Sequence variants of a minibinder directed at bacterial endoribonuclease YbeY

Target, YbeY: MSVEITDEQDIPIDIDCLRSCLQSALGRVGMPDAEVSVLLTGDSRMAELNQTYRDLPETTDVLSFPMEDNLGEPFGCLLGDIVISVPTARQQAAEGLQNEVESLALHGLLHLLGHDHEAEGWESWNIALKELVSDE

Starting binder, 83 residues: SFSDFDKVFALVDYMGYKDKELVNLLLKEIEKVRKSGLNKKEQLLEVLKVVLKRYPNISSYRAKRIAARAHDVANGERKVYGH

Predicted complex (target, then binder):
């Protein structure tokens, strides 16, 4: 189970579709067994996390929490966490909420991959993810 | 500024474990293993045992994530990217 999604907010999101989107992206960048966590939350929790980790008192649309050293074996390839405020995504969505949440998740994944594989393979992964976003 | 406890608790909480005692146990174990001469992998395995002792039926995925995040936070590994 490479993508774990926790949904703690009330605006409907297609969880299976979001999981498939991220699984496809991981497959395209050659990391089908990498593990990533997604939290779908509201502005209150997002503001709390943003304050706790970045000393910023306000909400934002997405936060990414890469794992230092990416742990590797035996812990597997734990890329980290992506946290999305669904209400903020809704406010800024241009082509629908589901598309915006998936776009934010892919953006967050790009940051996790860049942190995990800094200097190596970054350009490859960046190109692959941008192609996925462009097809959407 | 927020303490290591607050940062670990914030992430553990969203995994459905509102368990301040676990966070205290994790941070105590991390402090202990830092002094032990264990390499990073060995330290993480000891921290993982703390999670598994408290939640014997927890999924492997969630246990690994709790242990890894607590260890990263306690060692000052706190990179966050925002939009």
């Amino acid at each position: 189970m490479s993508v774990e999604i926790t949904d703690e907010q009330d605006i409907p999101i297609d969880i299976d579709c979001l999981r498939s989107c991220l699984q496809s992206a991981l497959g395209r960048v050659g990391m089908p067994d990498a593990e990533v966590s997604v939290l779908l939350t509201g502005d209150s929790r997002m503001a709390e996390l943003n304050q706790t980790y970045r000393d910023l008192p306000e909400t934002t649309d997405v936060l990414s929490f890469p794992m230092e050293d990416n742990l590797g074996e035996p812990f597997g390839c734990l890329l980290g966490d992506i946290v999305i405020s669904v209400p903020t995504a809704r406010q800024q969505a241009a082509e629908g909420l589901q598309n915006e949440v998936e776009s934010l998740a892919l953006h967050g994944l790009l940051h996790l991959l860049g942190h995990d594989h800094e200097a190596e393979g970054w350009e490859s992964w960046n190109i692959a993810l941008k192609e996925l976003v462009s097809d959407e | 500024s927020f303490s290591d406890f607050d940062k670990v608790f914030a992430l553990v909480d969203y995994m459905g474990y509102k368990d301040k005692e676990l966070v205290n146990l994790l941070l105590k174990e991390i402090e202990k293993v830092r002094k032990s001469g264990l390499n990073k992998k060995e330290q993480l395995l000891e921290v993982l045992k703390v999670v598994l002792k408290r939640y014997p039926n927890i999924s492997s995925y969630r246990a690994k994530r709790i242990a890894a995040r607590a260890h990263d936070v306690a060692n000052g590994e706190r990179k966050v990217y925002g939009h």

In the starting complex, binder helix 1 lay against target R45, T52 and Y53, and helix 3 against the target loop at P74 and F75. Binder helix 4 crossed strands bearing target E4, E35, S37 and D81, while the binder's C-terminal tail followed target residues 61 to 66. All structures and effects on binding came from computational prediction, not from laboratory tests. Each candidate was made by mutating the incumbent, the best binder so far, and compared with it.

1. Y to R at position 14, with L to Y at position 44, was predicted to weaken binding. R14 formed a salt bridge with target D81 but lost the tyrosine's packing against target R45, while Y44 added target L71 to its contact with F75. The cost could not be assigned to either mutation alone.

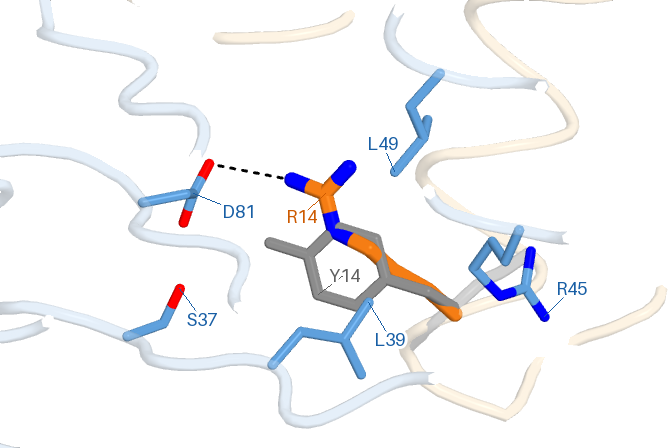
Y (gray) to R (orange) at position 14, with target L39, R45 and D81 in blue. Throughout, dashed lines are the polar contacts of just the one model drawn; the description keeps to bonds found in a majority of the models.

2. With R to F at position 69, predicted affinity came out even with the incumbent's. The arginine's salt bridge to target D81 and hydrogen bonds to the target backbone at F65 and P66 gave way to ring packing on target Y53. Binder R65 took over the bond to F65, perhaps compensating.

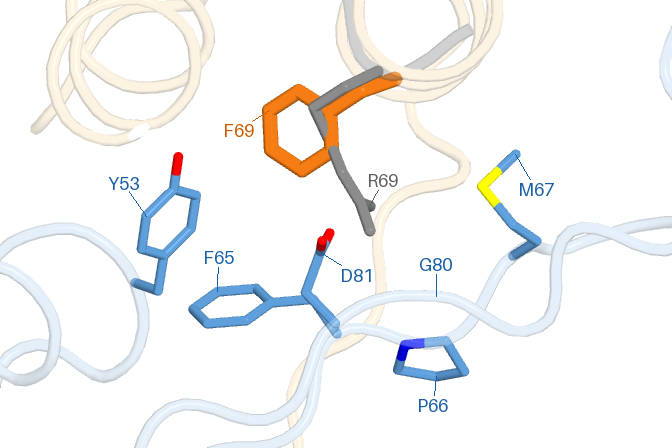
R to F at position 69, with target Y53, F65, P66 and D81.

3. When Y to Q at position 61 and R to M at position 65 were introduced, modelled binding was essentially unchanged. Q61 still lay against target E4 and E35. M65 gave up the salt bridge to target D81 but reached target L78 and G80, possibly an even trade.

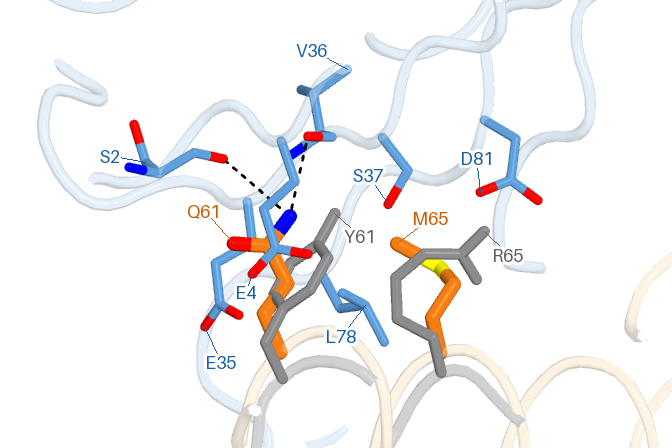
Y to Q at position 61 and R to M at position 65, with target E4, E35, L78 and D81.

4. R to L at position 69 was predicted to leave binding about the same. Leucine only grazed target D81, and binder R78 picked up a hydrogen bond to the backbone of target F65. The polar network of R69 thus appeared dispensable.

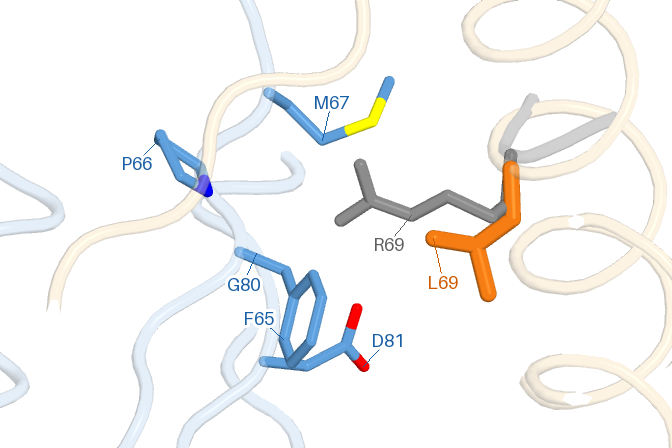
R to L at position 69, with target F65, P66 and D81.

5. For R to A at position 78, computed affinity came out ahead, and this candidate became the incumbent. The arginine had only brushed target E68, and alanine made no lasting contact. Binder K64 gained packing on target L78, but the contacts did not clearly explain the improvement.

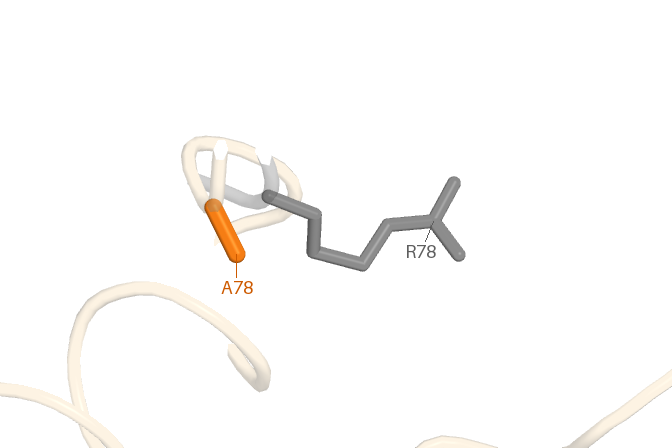
R to A at position 78, with no target residue near enough to draw.

6. When L to M at position 45 and K to N at position 64 were introduced, predicted binding hardly moved. M45 covered target P74 and F75 as leucine had. N64 held that same loop but lost target L78 and the salt bridge to target E35, suggesting that neither was essential.

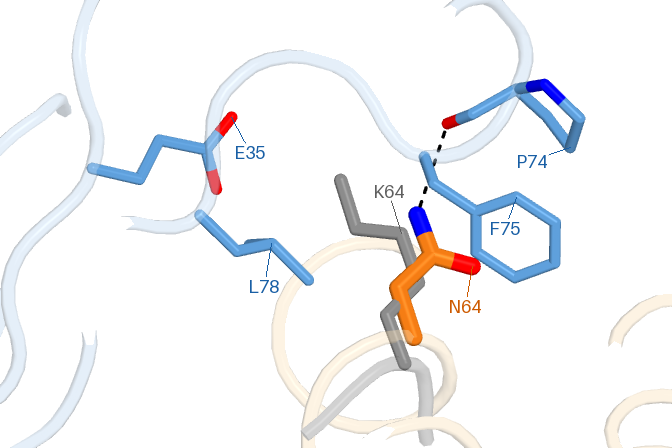
K to N at position 64, with target E35, P74, F75 and L78.

7. V to R at position 80 was predicted to weaken binding greatly. Valine had nestled among target Y53, R54, L63 and F65, whereas arginine kept only Y53 and R54. A long, charged side chain probably could not occupy the hydrophobic part of this pocket.

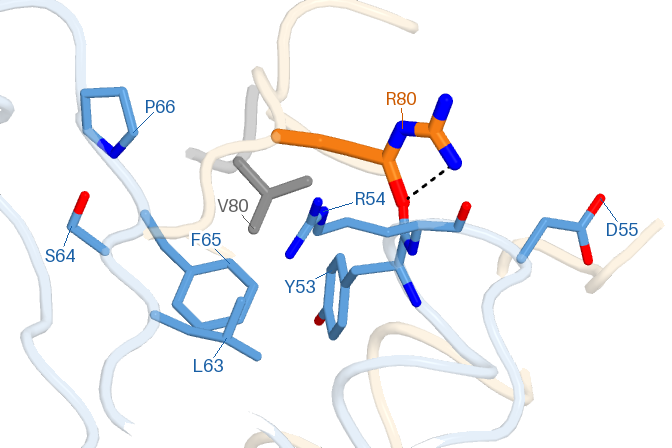
V to R at position 80, with target Y53, R54, L63 and F65.

8. With Y to M at position 14, modelled affinity exceeded the incumbent's, and the mutation was carried forward. Methionine lost the hydrogen bond to target D81 but extended the packing from target L39 and R45 to L49, D81 and V83. Its flexible, nonpolar chain likely fitted this largely aliphatic patch better than a rigid ring.

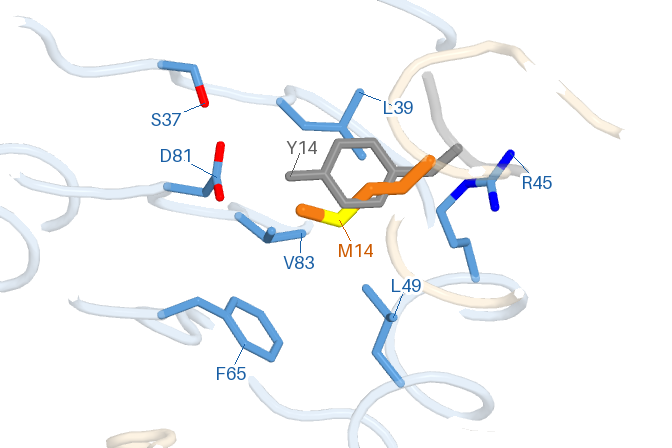
Y to M at position 14, with target L39, R45, L49, D81 and V83.

9. Introducing L to I at position 44 left computed binding essentially unchanged. Both isomers rested on target L71 and F75, so the position of the branch seemed unimportant.

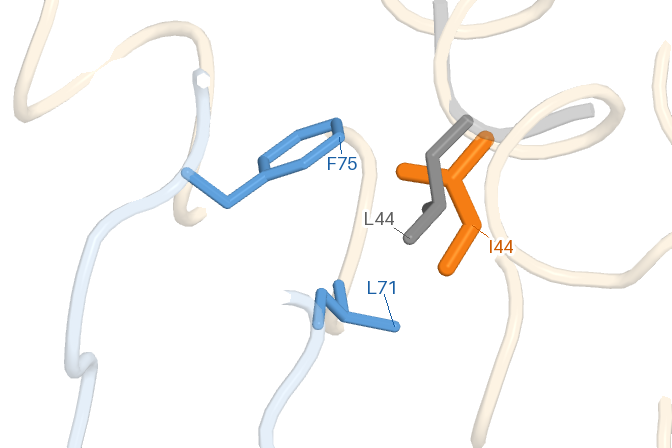
L to I at position 44, with target L71 and F75.

10. M to Y at position 15, with R to N at position 65, was expected to weaken binding. Both new residues hydrogen-bonded to target D81, but the arginine's salt bridges to target E4 and D81 disappeared, as did packing of binder L11 on target Y53 and F65. Either loss could have contributed.

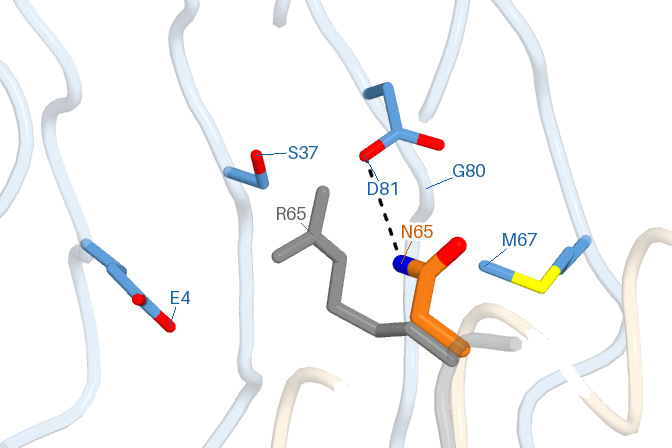
R to N at position 65, with target E4, S37, M67 and D81.

11. For K to L at position 7, predicted affinity fell behind the incumbent's. Leucine preserved the packing on target T52 and Y53 and the backbone hydrogen bond to Y53. Apart from binder M14 losing touch with target L49, the contacts offered no explanation.

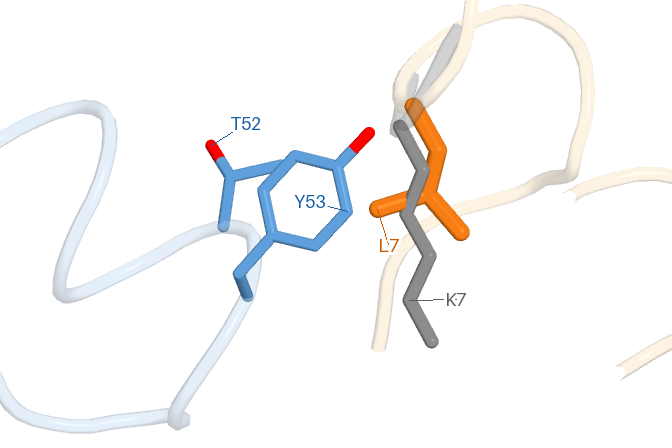
K to L at position 7, with target T52 and Y53.

12. When L to V at position 44 was introduced, modelled binding stayed about level. The shorter side chain still reached target L71 and F75, consistent with a tolerant hydrophobic contact.

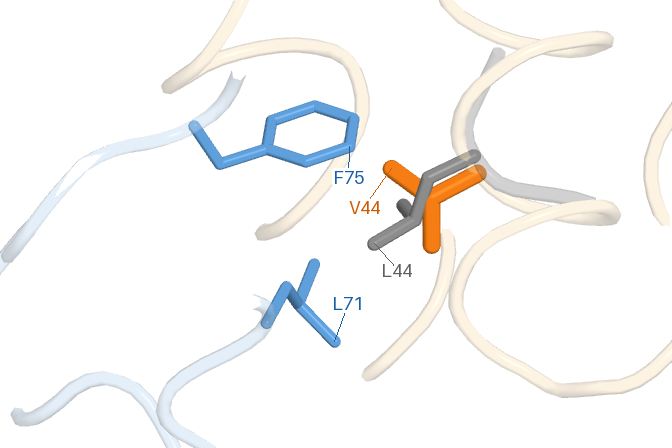
L to V at position 44, with target L71 and F75.

13. V to I at position 80, with Y to Q at position 81, was predicted to weaken binding sharply. I80 retained valine's partners. Q81 kept the backbone pairing with target S64 and contact with H111, but lost packing on target P66 and a hydrogen bond to target H115. Removal of the ring, crowding by isoleucine, or both may have been responsible.

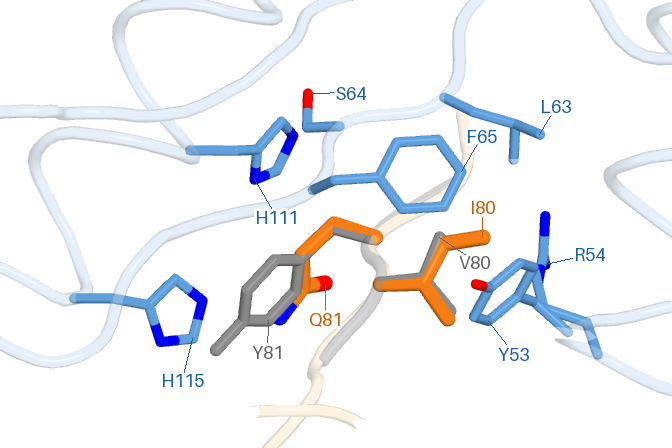
V to I at position 80 and Y to Q at position 81, with target L63, S64, F65, H111 and H115.

14. With L to Q at position 11, computed affinity came out even. Glutamine stayed against target Y53 and added a hydrogen bond to it, which may have offset the lost contact with target F65.

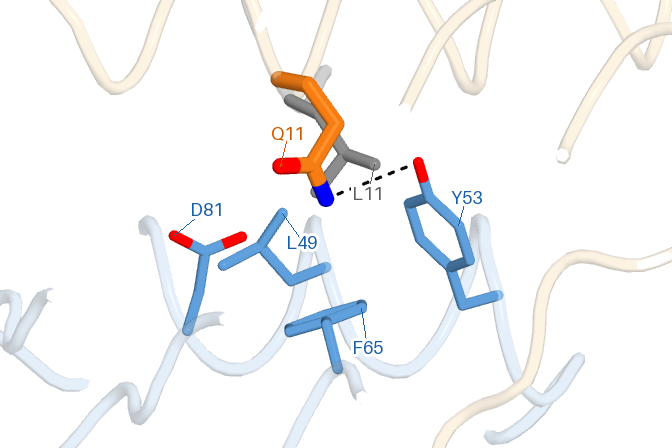
L to Q at position 11, with target Y53 and F65.

15. When A to L at position 10 and R to L at position 65 were introduced, predicted binding weakened. L10 packed against target E48, L49 and T52, where alanine had made little contact. L65 touched target L78 and D81 but lacked the salt bridges to target E4 and D81 and the hydrogen bond to S37. The added packing apparently did not cover these losses.

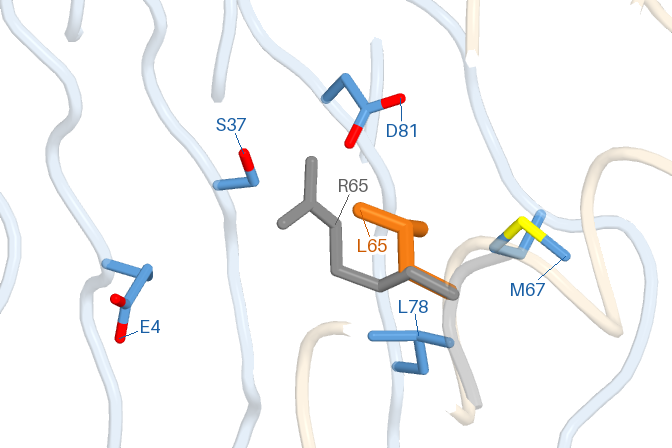
R to L at position 65, with target E4, S37, L78 and D81.

16. L to F at position 11, with R to F at position 69, was predicted to strengthen binding greatly, and both mutations entered the incumbent. F11 packed against target F65 and D81, with a backbone hydrogen bond to target Y53. F69 exchanged the arginine's polar bonds for packing on target Y53 and F65, plausibly completing an aromatic cluster. F69 had been neutral in an earlier background and F11 was never tried alone, so F11 may or may not have needed its partner.

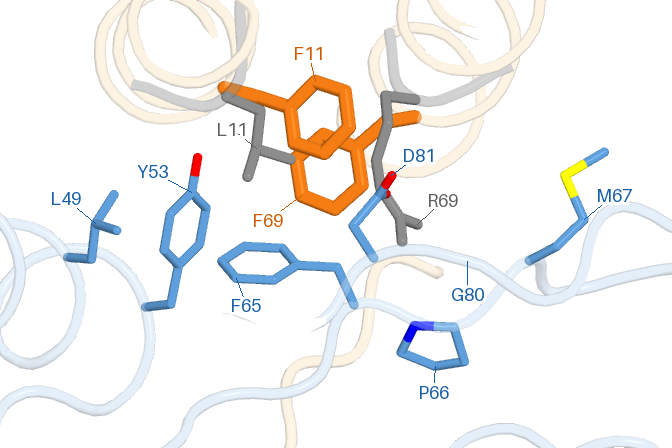
L to F at position 11 and R to F at position 69, with target Y53, F65 and D81.

17. For R to H at position 65, modelled affinity came out behind. Histidine kept the packing on target M67 and G80, but replaced the salt bridge to target D81 with a hydrogen bond and no longer bonded to the backbone of target F65. Its shorter reach and mostly neutral ring were likely causes.

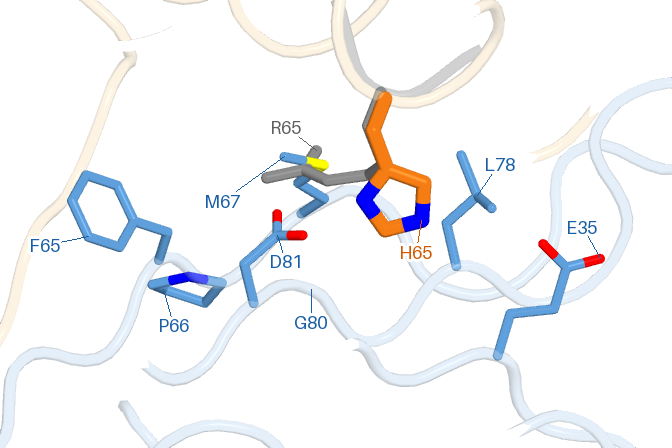
R to H at position 65, with target F65, M67, G80 and D81.

18. When Y to H at position 81 was introduced, computed binding was essentially unchanged. Histidine lost target H115 but maintained the backbone pairing with target S64 and packing on P66 and H111, suggesting that a smaller ring sufficed.

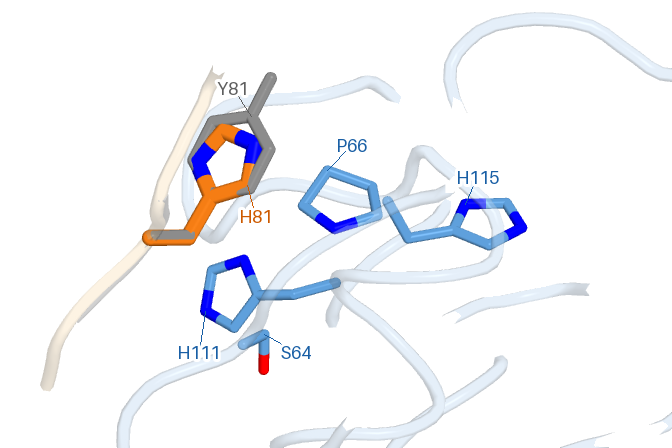
Y to H at position 81, with target S64, P66, H111 and H115.

19. K to W at position 41, with Y to I at position 61, was predicted to leave binding about the same. W41 lost a hydrogen bond to target L71 but spread across target E73, P74 and F75. I61 touched only target E35, giving up hydrogen bonds to target S37, G80 and D81. The effects may have cancelled, or both been small.

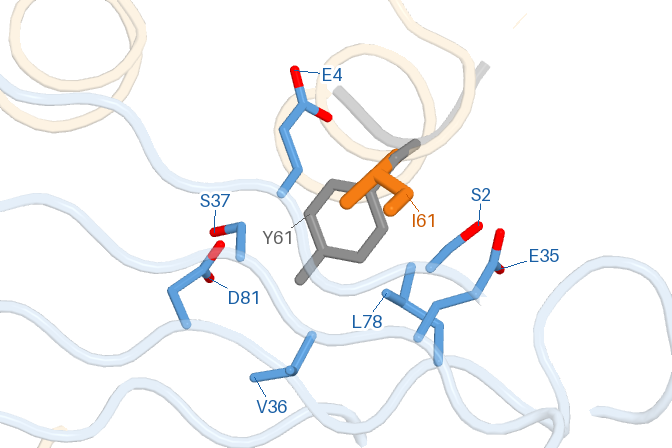
Y to I at position 61, with target E35, S37, L78 and D81.

Candidate 16 was the best overall and was predicted to bind far better than the start, with a confidently modelled interface. It carried L to F at position 11, Y to M at position 14, R to F at position 69 and R to A at position 78.

Final binder: SFSDFDKVFAFVDMMGYKDKELVNLLLKEIEKVRKSGLNKKEQLLEVLKVVLKRYPNISSYRAKRIAAFAHDVANGEAKVYGH

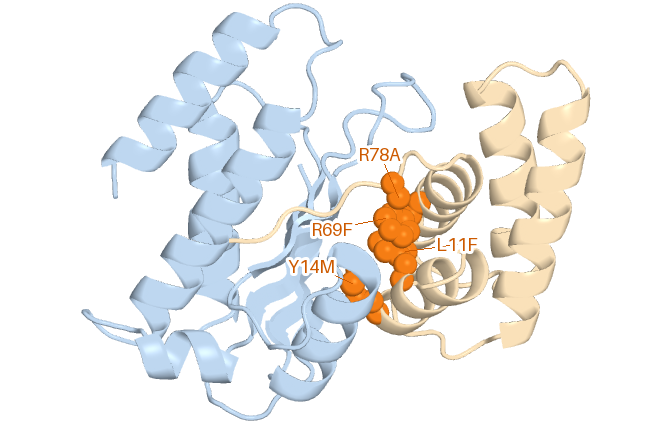
The final complex, with the target pale blue, the binder pale orange and side chains that differ from the start as orange spheres.

The predictions favored nonpolar packing around target Y53 and F65, supplied by phenylalanines together at binder positions 11 and 69 and a compact valine at 80, with methionine at 14 reaching target L49 and V83. They also favored a ring at binder position 81 against target P66 and H111, on a tail paired by its backbone with target V62 and S64. Arginine was the safest choice at binder position 65, opposite target D81, although methionine was tolerated in one double mutant. Lysine was preferred to leucine at binder position 7, and alanine to arginine at 78, for unclear reasons.

Binder position 44 accepted leucine, isoleucine or valine against target L71 and F75, and positions 41, 45, 61 and 64 tolerated the paired mutations tried. The changes to avoid, by prediction, were histidine at binder position 65 and, above all, arginine at 80 or the combination of isoleucine at 80 with glutamine at 81.